# Fitting a nanobody to the loops and helices of a RusA endonuclease

A surface that mixes exposed hydrophobic groups with acidic side chains poses a chemical problem: a binder has to cover the former without stranding the latter away from water or a polar partner. Loops add backbone groups that need hydrogen bonds too. The site considered here, on a RusA family crossover junction endodeoxyribonuclease from Alphaproteobacteria, had all these features. Every structure and outcome below was predicted by computation, and none was measured in an assay.

Target sequence: MWPELPIEFNVVGTPVSAQSKNTRAKAEWQEKVLAAAQSEVGYERWALMEERLSVSMYYFPQDPMPGDVDNIVKLTLDALAPNIYTEDHLIDRILVQRFNPEVSFSFADPSDTLVEAMTIGSPVLYVCIDEAPLRDLAQ

Starting nanobody: EVQLVESGGGLVQPGRSLTLSCAASGSISDTDIMGWYRQAPGKQRELVAAIMGSETKYADSVKGRFTISRDNAKNSIYLQMNSLRPEDTALYYCARIILGVPNSLYWGQGTQVTVSS

Structure prediction before any mutation:
């Protein structure tokens, strides 16, 4: 059975950088990411093998996040391969945004999963995997 | 510990057939996704065929000509390639995904298929 897009899920916790020397923390983060994704799509299903993908990440840290926002991307994406999508080269677009606690923000028409992320409380990473836009990108 | 070894490649004339084999070093499961990819010079590697349990998937370019099969008792998958064309010329790789395990995509070394008159 093929998973349907979009795939949306929330990962409770603090993302770990691929550059971290703490191998246990990296493994634990990847286990959390994969478990959250598989809970959404189910187990024993086909991975996305040919689709062109867009991955969006919204991170809501408990304290102002140190370092660069892209530090959370690599390890999180790696955790999803090959079970959710077979390889990273299927991803044509990545969006990542952090929302430090002092920042005011609102979303127009958020999905139920995104609303849940904001309700769960920090720290939490919202992830959405969808088809990459291939045509009109002027919006 | 996961090793995949392809065999059966070679030089053949257009319109002929070949069977590729891929032997895995350990037991394979019906829940594994196993498949064949190919890469021609100067091109990106592409999916040719995949199998999980009794379900199969084929690239549009090979549908009706290629058949993937699995023999769990021999820990092997096969690719029967019929009606070969020059554009099928590529290095063919066996791949295995162990579902539920992070970073579990494994590749063989590849076997060359050349279709030329």
């Amino acid at each position: 059975m093929w998973p349907e897009l979009p795939i949306e899920f929330n990962v409770v916790g603090t993302p770990v950088s691929a550059q971290s020397k703490n191998t246990r923390a990296k493994a634990e983060w990847q286990e959390k990411v994969l478990a959250a994704a598989q809970s959404e799509v189910g187990y024993e299903r086909w991975a996305l093998m040919e689709e062109r993908l867009s991955v969006s990440m919204y991170y809501f840290p408990q304290d102002p996040m140190p370092g660069d926002v892209d530090n959370i991307v690599k390890l999180t994406l790696d955790a999803l391969a090959p079970n959710i999508y077979t390889e990273d080269h299927l991803i044509d677009r990545i969006l990542v945004q952090r929302f430090n606690p002092e920042v005011s923000f609102s979303f127009a028409d958020p999905s139920d999963t995104l609303v849940e992320a904001m309700t769960i409380g920090s720290p939490v990473l919202y992830v959405c995997i969808d088809e990459a836009p291939l045509r009109d990108l002027a919006q | 510990e996961v090793q995949l070894v392809e065999s059966g490649g070679g030089l053949v004339q257009p319109g002929r057939s070949l069977t590729l084999s891929c032997a895995a070093s350990g037991s394979i499961s019906d829940t594994d996704i196993m498949g064949w990819y190919r890469q021609a010079p100067g091109k990106q590697r592409e999916l040719v065929a995949a199998i999980m349990g009794s379900e199969t998937k084929y690239a549009d370019s090979v549908k009706g000509r290629f058949t993937i099969s699995r023999d769990n008792a021999k820990n092997s998958i096969y690719l029967q390639m019929n009606s070969l064309r020059p554009e099928d010329t590529a290095l063919y790789y066996c791949a295995r995904i162990i579902l539920g395990v992070p970073n579990s995509l494994y590749w063989g070394q590849g076997t060359q298929v050349t279709v030329s008159s």

Residues are numbered sequentially along each chain, not by an antibody scheme. In the starting model, the binder's CDR1, CDR2 and nearby framework gathered around target Trp46 and Met49, while CDR3 ran along target Pro82 and Asn83. Binder Arg45 and Lys57 formed salt bridges with target Glu87 and Glu50, respectively. Each design was made from, and compared with, the best one so far, called the parent.

## CDR3 beside the target's Asn83 and Leu34

The first design carried V101T, at a CDR3 valine whose backbone hydrogen-bonded to target Asn83. The predicted effect was neutral, and the parent was retained. Threonine kept the same bond, which suggests that this contact was indifferent to swapping a side-chain methyl for a hydroxyl.

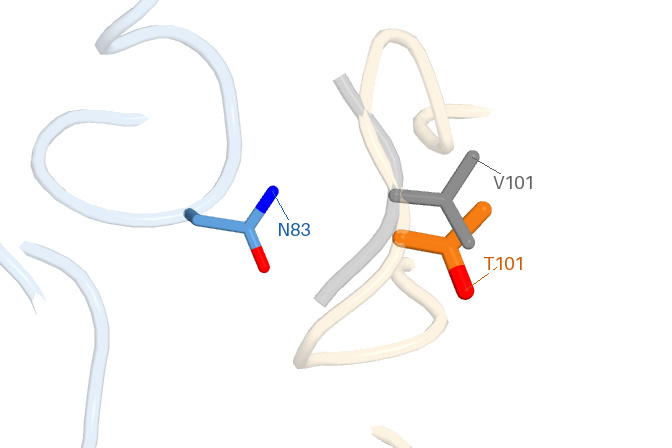
V101T is shown beside target Asn83, with the old side chain in gray, the new one in orange and the target in blue. Each close-up shows one of several predicted models, with close polar atoms joined by dashes; the text follows the consensus of the predictions, so the two can differ.

P102R replaced the neighboring proline, which rested against Leu34 in a target helix. This mutation was expected to enhance affinity, and the design became the parent. Arginine kept the Leu34 contact, reached target Gln30 and Glu31, and hydrogen-bonded to Gln30. Broader coverage of the helix apparently outweighed the loss of a backbone hydrogen bond between binder Asn103 and target Ala81.

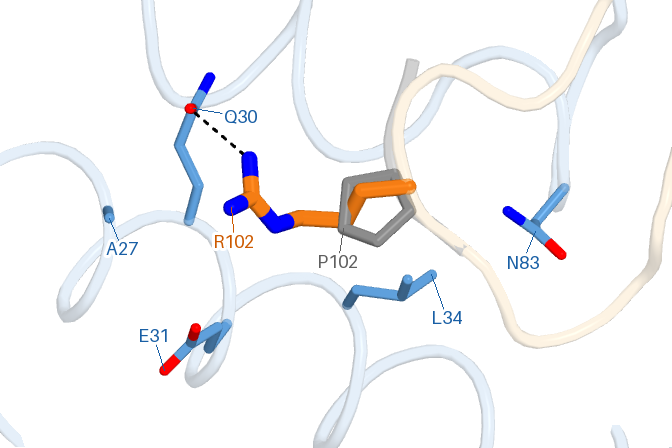
P102R is shown with target Ala27, Gln30, Glu31, Leu34 and Asn83.

G100Y put an aromatic ring on a CDR3 glycine whose backbone bonded to target Asn83. The change was computed to be unfavorable and was dropped. Tyrosine lay against target Tyr43 but lost the Asn83 bond. Binder Leu99 gained backbone bonds to target Gln38 and Asn83, while binder Leu105 lost contact with target Glu87. The loop may have needed glycine's small size or backbone freedom to sit well.

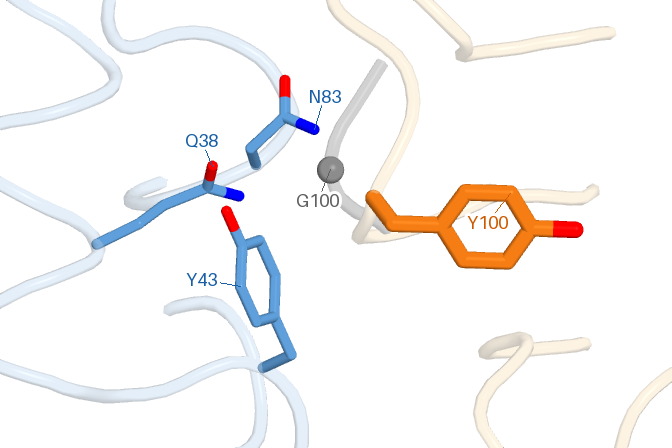
G100Y is shown with target Gln38, Tyr43 and Asn83.

## The Trp46 patch and its surroundings

One design combined I33Y in CDR1 with K57N in CDR2. Ile33 had touched target Trp46, Ala47 and Met49, while Lys57 had lain against target Trp2 and paired with Glu50. Together the mutations were predicted to diminish binding sharply, and neither was kept. No reliable binding geometry emerged. Crowding by tyrosine and loss of the salt bridge were both plausible causes, but they could not be separated.

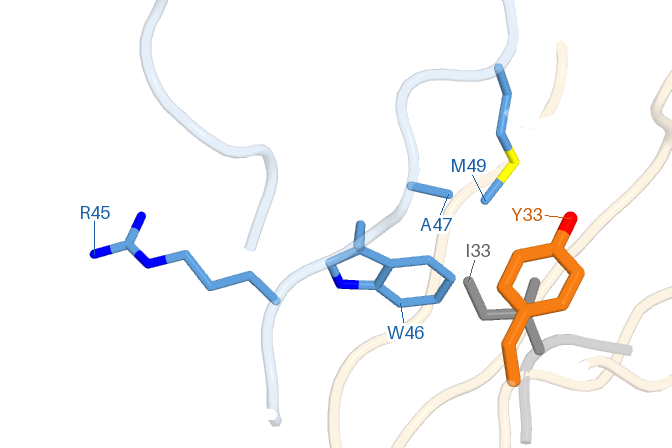
I33Y is shown with target Arg45, Trp46, Ala47 and Met49.

Another pair, I51P and G100L, altered a CDR2 isoleucine that only grazed target Trp46 and the glycine bonded to target Asn83. This design was expected to be a much weaker binder, so the parent stood. The complex could not be modelled with confidence. Proline lacks a backbone NH and might have disturbed the strand leading into CDR2, although this design alone could not apportion the loss.

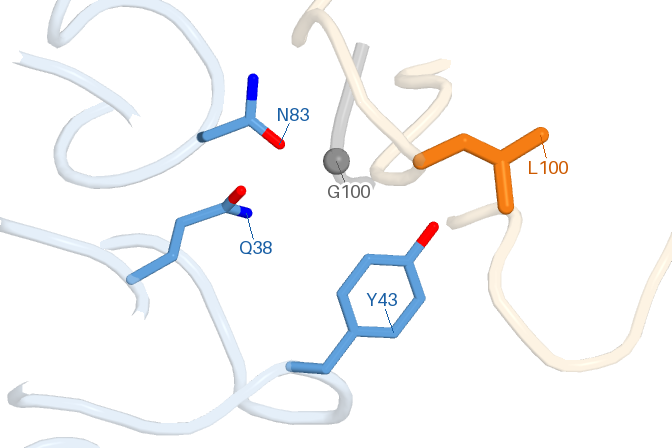
G100L is shown with the variant laid onto the parent's pose, near target Gln38, Tyr43 and Asn83.

## CDR3 between the target's Pro82 loop and the helix

L105D introduced a charge at a CDR3 leucine that touched target Pro82 and Glu87. The predicted effect was negative, and leucine stayed. Aspartate retained only the Pro82 contact. It offered less hydrophobic surface to the proline ring, and its carboxylate was probably unwelcome near the target's glutamate.

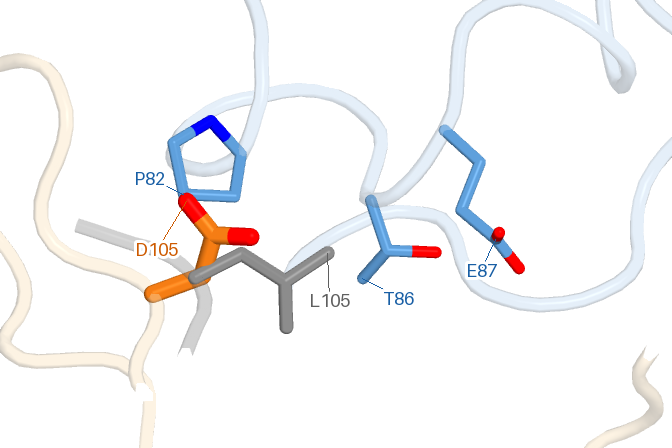
L105D is shown with target Pro82, Thr86 and Glu87.

G100L was then made alone, again replacing the glycine bonded to target Asn83. It was expected to reduce affinity and was not adopted. Leucine preserved that bond and added contacts with target Gln38 and Tyr43, so a broken bond could not explain both this result and the tyrosine one. A need for compactness or flexibility fitted both. The loss was also milder than with I51P present, implying that the proline had done harm of its own.

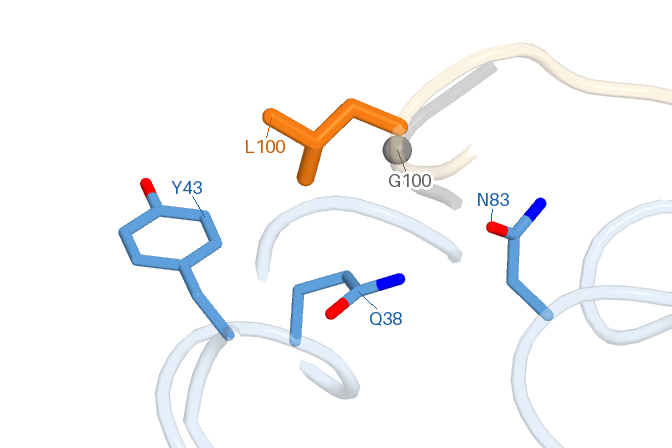
G100L is shown with target Gln38, Tyr43 and Asn83.

R102I and S104G came together in CDR3. Arg102 had contacted target Gln30, Glu31 and Leu34, whereas Ser104 had only brushed target Pro82 and Asn83. The pair was predicted to boost binding, and both passed into the new parent. Ile102 lay against Gln30 and Leu34 without arginine's hydrogen bond, and Gly104 had little contact with Pro82. Binder Asn103 regained its backbone bond to target Ala81, and binder Leu99 touched target Glu44. Isoleucine may have suited the hydrophobic Leu34, or glycine may have relaxed the loop; neither mutation was tested alone.

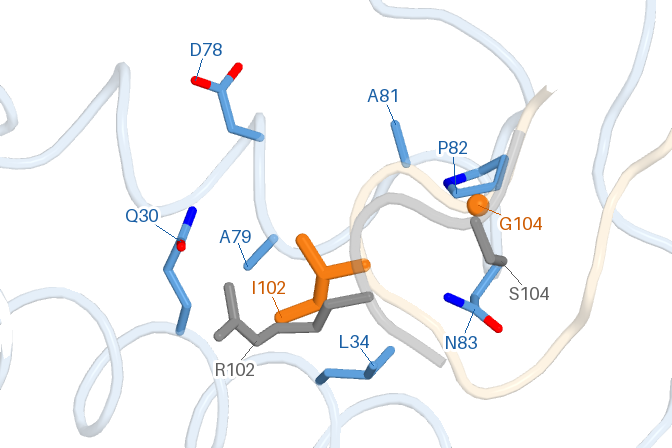
R102I and S104G are shown with target Gln30, Leu34, Asp78, Ala79, Ala81, Pro82 and Asn83.

## CDR1 against the target loop from Glu44 to Met49

T31I changed a CDR1 threonine that leaned on target Glu44. Predicted binding was essentially unchanged, and threonine was retained. Isoleucine made the same contact, while binder Leu99 lost its own with Glu44. Extra hydrophobic surface seemingly had little to gain beside a charged side chain.

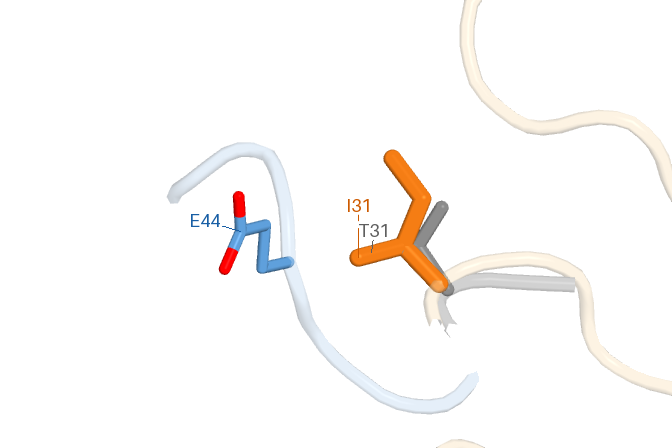
T31I is shown beside target Glu44.

I33D placed a carboxylate where isoleucine had nestled against target Trp46 and Met49. It was computed to be unfavorable and was discarded. Aspartate touched Trp46 but no longer Met49, and binder Leu99 shifted from target Glu44 to Tyr43. The likely costs were poorer filling of the hydrophobic patch and the removal of water from a charged group.

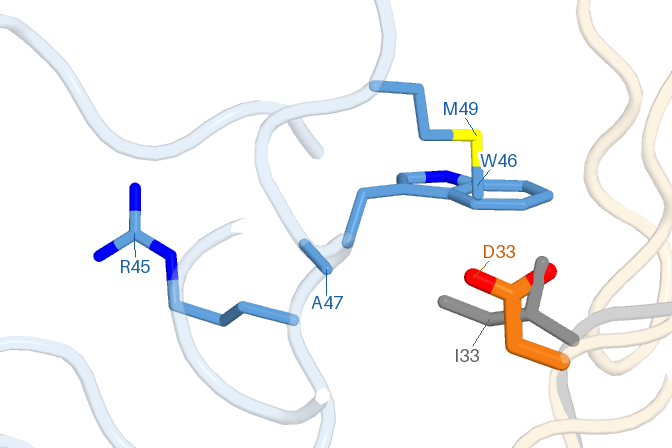
I33D is shown with target Arg45, Trp46, Ala47 and Met49.

I33V shortened the same isoleucine, in contact with target Trp46 and Met49, by one carbon. The design was expected to be a weaker binder, so Ile33 remained. Valine still touched both partners, and the contacts therefore did not explain the loss. A looser fit was a reasonable inference, suggesting that size mattered here as well as hydrophobicity.

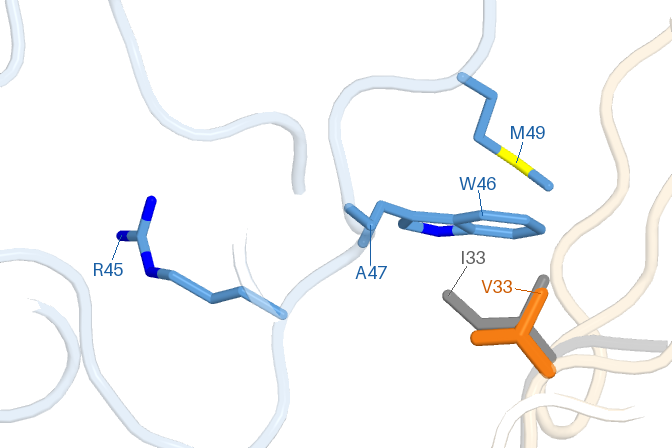
I33V is shown with target Arg45, Trp46, Ala47 and Met49.

## CDR3 and CDR2 around the target's Pro82 and Tyr43

G104F added a large ring at a CDR3 glycine that scarcely reached target Pro82. The predicted effect was strongly negative, and glycine stayed. With no trustworthy pose, new contacts could not be assigned. Serine and glycine had both been accommodated here, so the loop may have lacked room for phenylalanine.

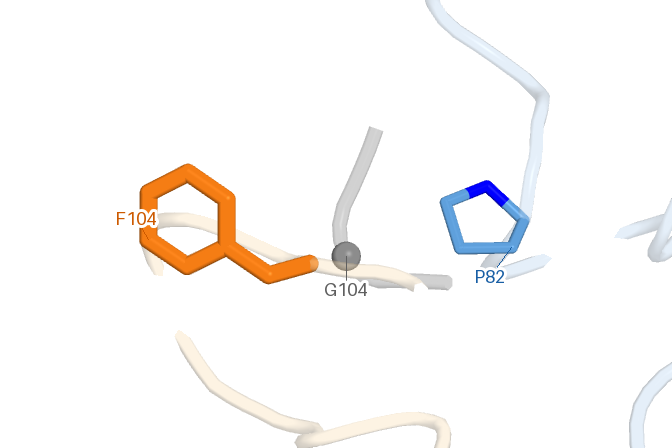
G104F is shown beside target Pro82.

In CDR2, M52K replaced a methionine lying across target Arg45 and Trp46. The mutation was computed to be favorable and was carried forward. Lysine kept both contacts and added a hydrogen bond to the backbone of target Tyr43. Its methylene chain probably stood in for methionine while its amino group satisfied a carbonyl.

The surroundings shifted too, which may have contributed. Binder Thr31 and Leu99 traded contact with target Glu44 for Tyr43, binder Gly100 gained a backbone bond to target Gln38, and binder Asn103 lost its bond to target Ala81.

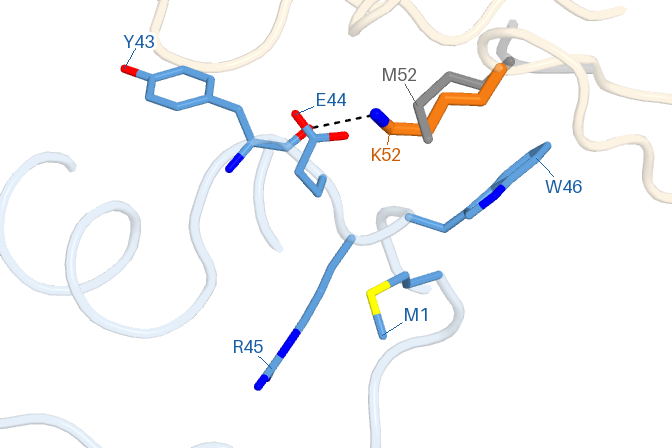
M52K is shown with target Met1, Tyr43, Glu44, Arg45 and Trp46.

I98E altered a CDR3 isoleucine with only a glancing contact to target Asn83. It was predicted to diminish binding and was left out. Glutamate touched Asn83 just as lightly, so the contacts offered no explanation. The isoleucine may have helped support the binder's own loop.

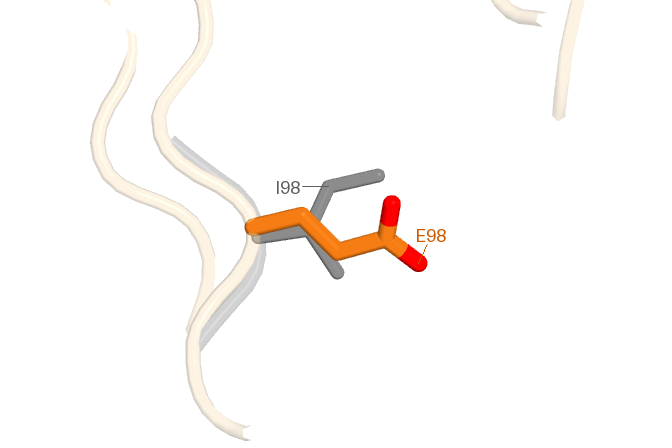
I98E is shown with no target residue close enough to be drawn.

K52R and G100F were made together. Lys52 had bonded to the target's Tyr43 backbone and touched its Arg45 and Trp46, while the Gly100 backbone had bonded to target Gln38 and Asn83. The combination was expected to reduce affinity greatly, and the parent was kept.

Arg52 bonded to the backbones of target Tyr43, Glu44 and Arg45. Phe100 touched target Gln38, Val41, Gly42 and Tyr43, keeping the Asn83 bond but not the one to Gln38. Elsewhere, binder Thr31, Ile33 and Leu47 lost contact with target Tyr43, Ala47 and Glu50, respectively. The local gains may have come at the expense of the overall fit. That agreed with earlier results at position 100, although arginine's share remained unknown.

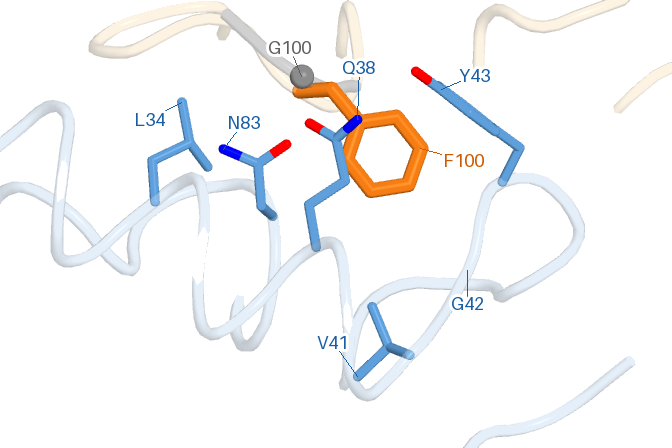
G100F is shown with target Leu34, Gln38, Val41, Gly42, Tyr43 and Asn83.

## The whole interface

The best design carried M52K, P102I and S104G relative to the start. It was expected to be a much stronger binder than the starting nanobody, and its interface was modelled with confidence.

Final sequence: EVQLVESGGGLVQPGRSLTLSCAASGSISDTDIMGWYRQAPGKQRELVAAIKGSETKYADSVKGRFTISRDNAKNSIYLQMNSLRPEDTALYYCARIILGVINGLYWGQGTQVTVSS

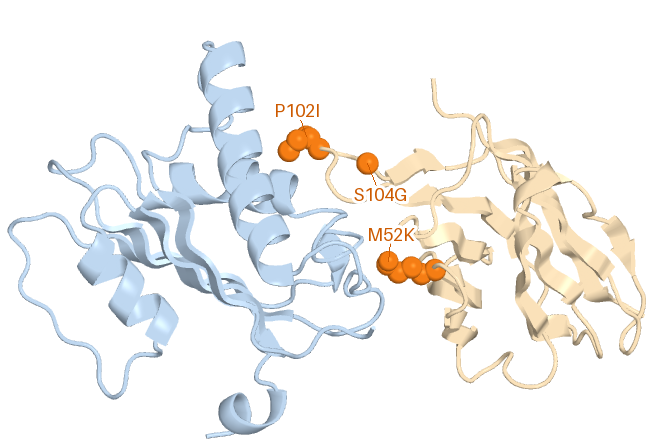
The final complex is shown with the target in pale blue, the binder in pale orange and the side chains that differ from the start as orange spheres.

The predictions favored hydrophobic cover for target Trp46 and Met49, supplied by binder Ile33 together with Leu47 and Ala50. Beside that patch they preferred lysine at binder position 52, a long chain ending in a hydrogen-bond donor. The salt bridges of binder Arg45 and Lys57 and the hydrogen bonds from binder Glu55 to target Met1 and Trp46 were present in the final model, though none was tested in isolation.

In CDR3, the favored arrangement had Gly100 and Val101 bonding to target Asn83 through their backbones, with Ile97 and Leu105 covering target Pro82. Ile102 lay against target Gln30, Leu34 and Ala79, accompanied by glycine at binder position 104. Binder positions 31 and 101 tolerated the swaps tried. The predictions argued against bulk at binder positions 100 and 104, acidic residues at 33, 98 and 105, shortening Ile33, and probably proline at 51.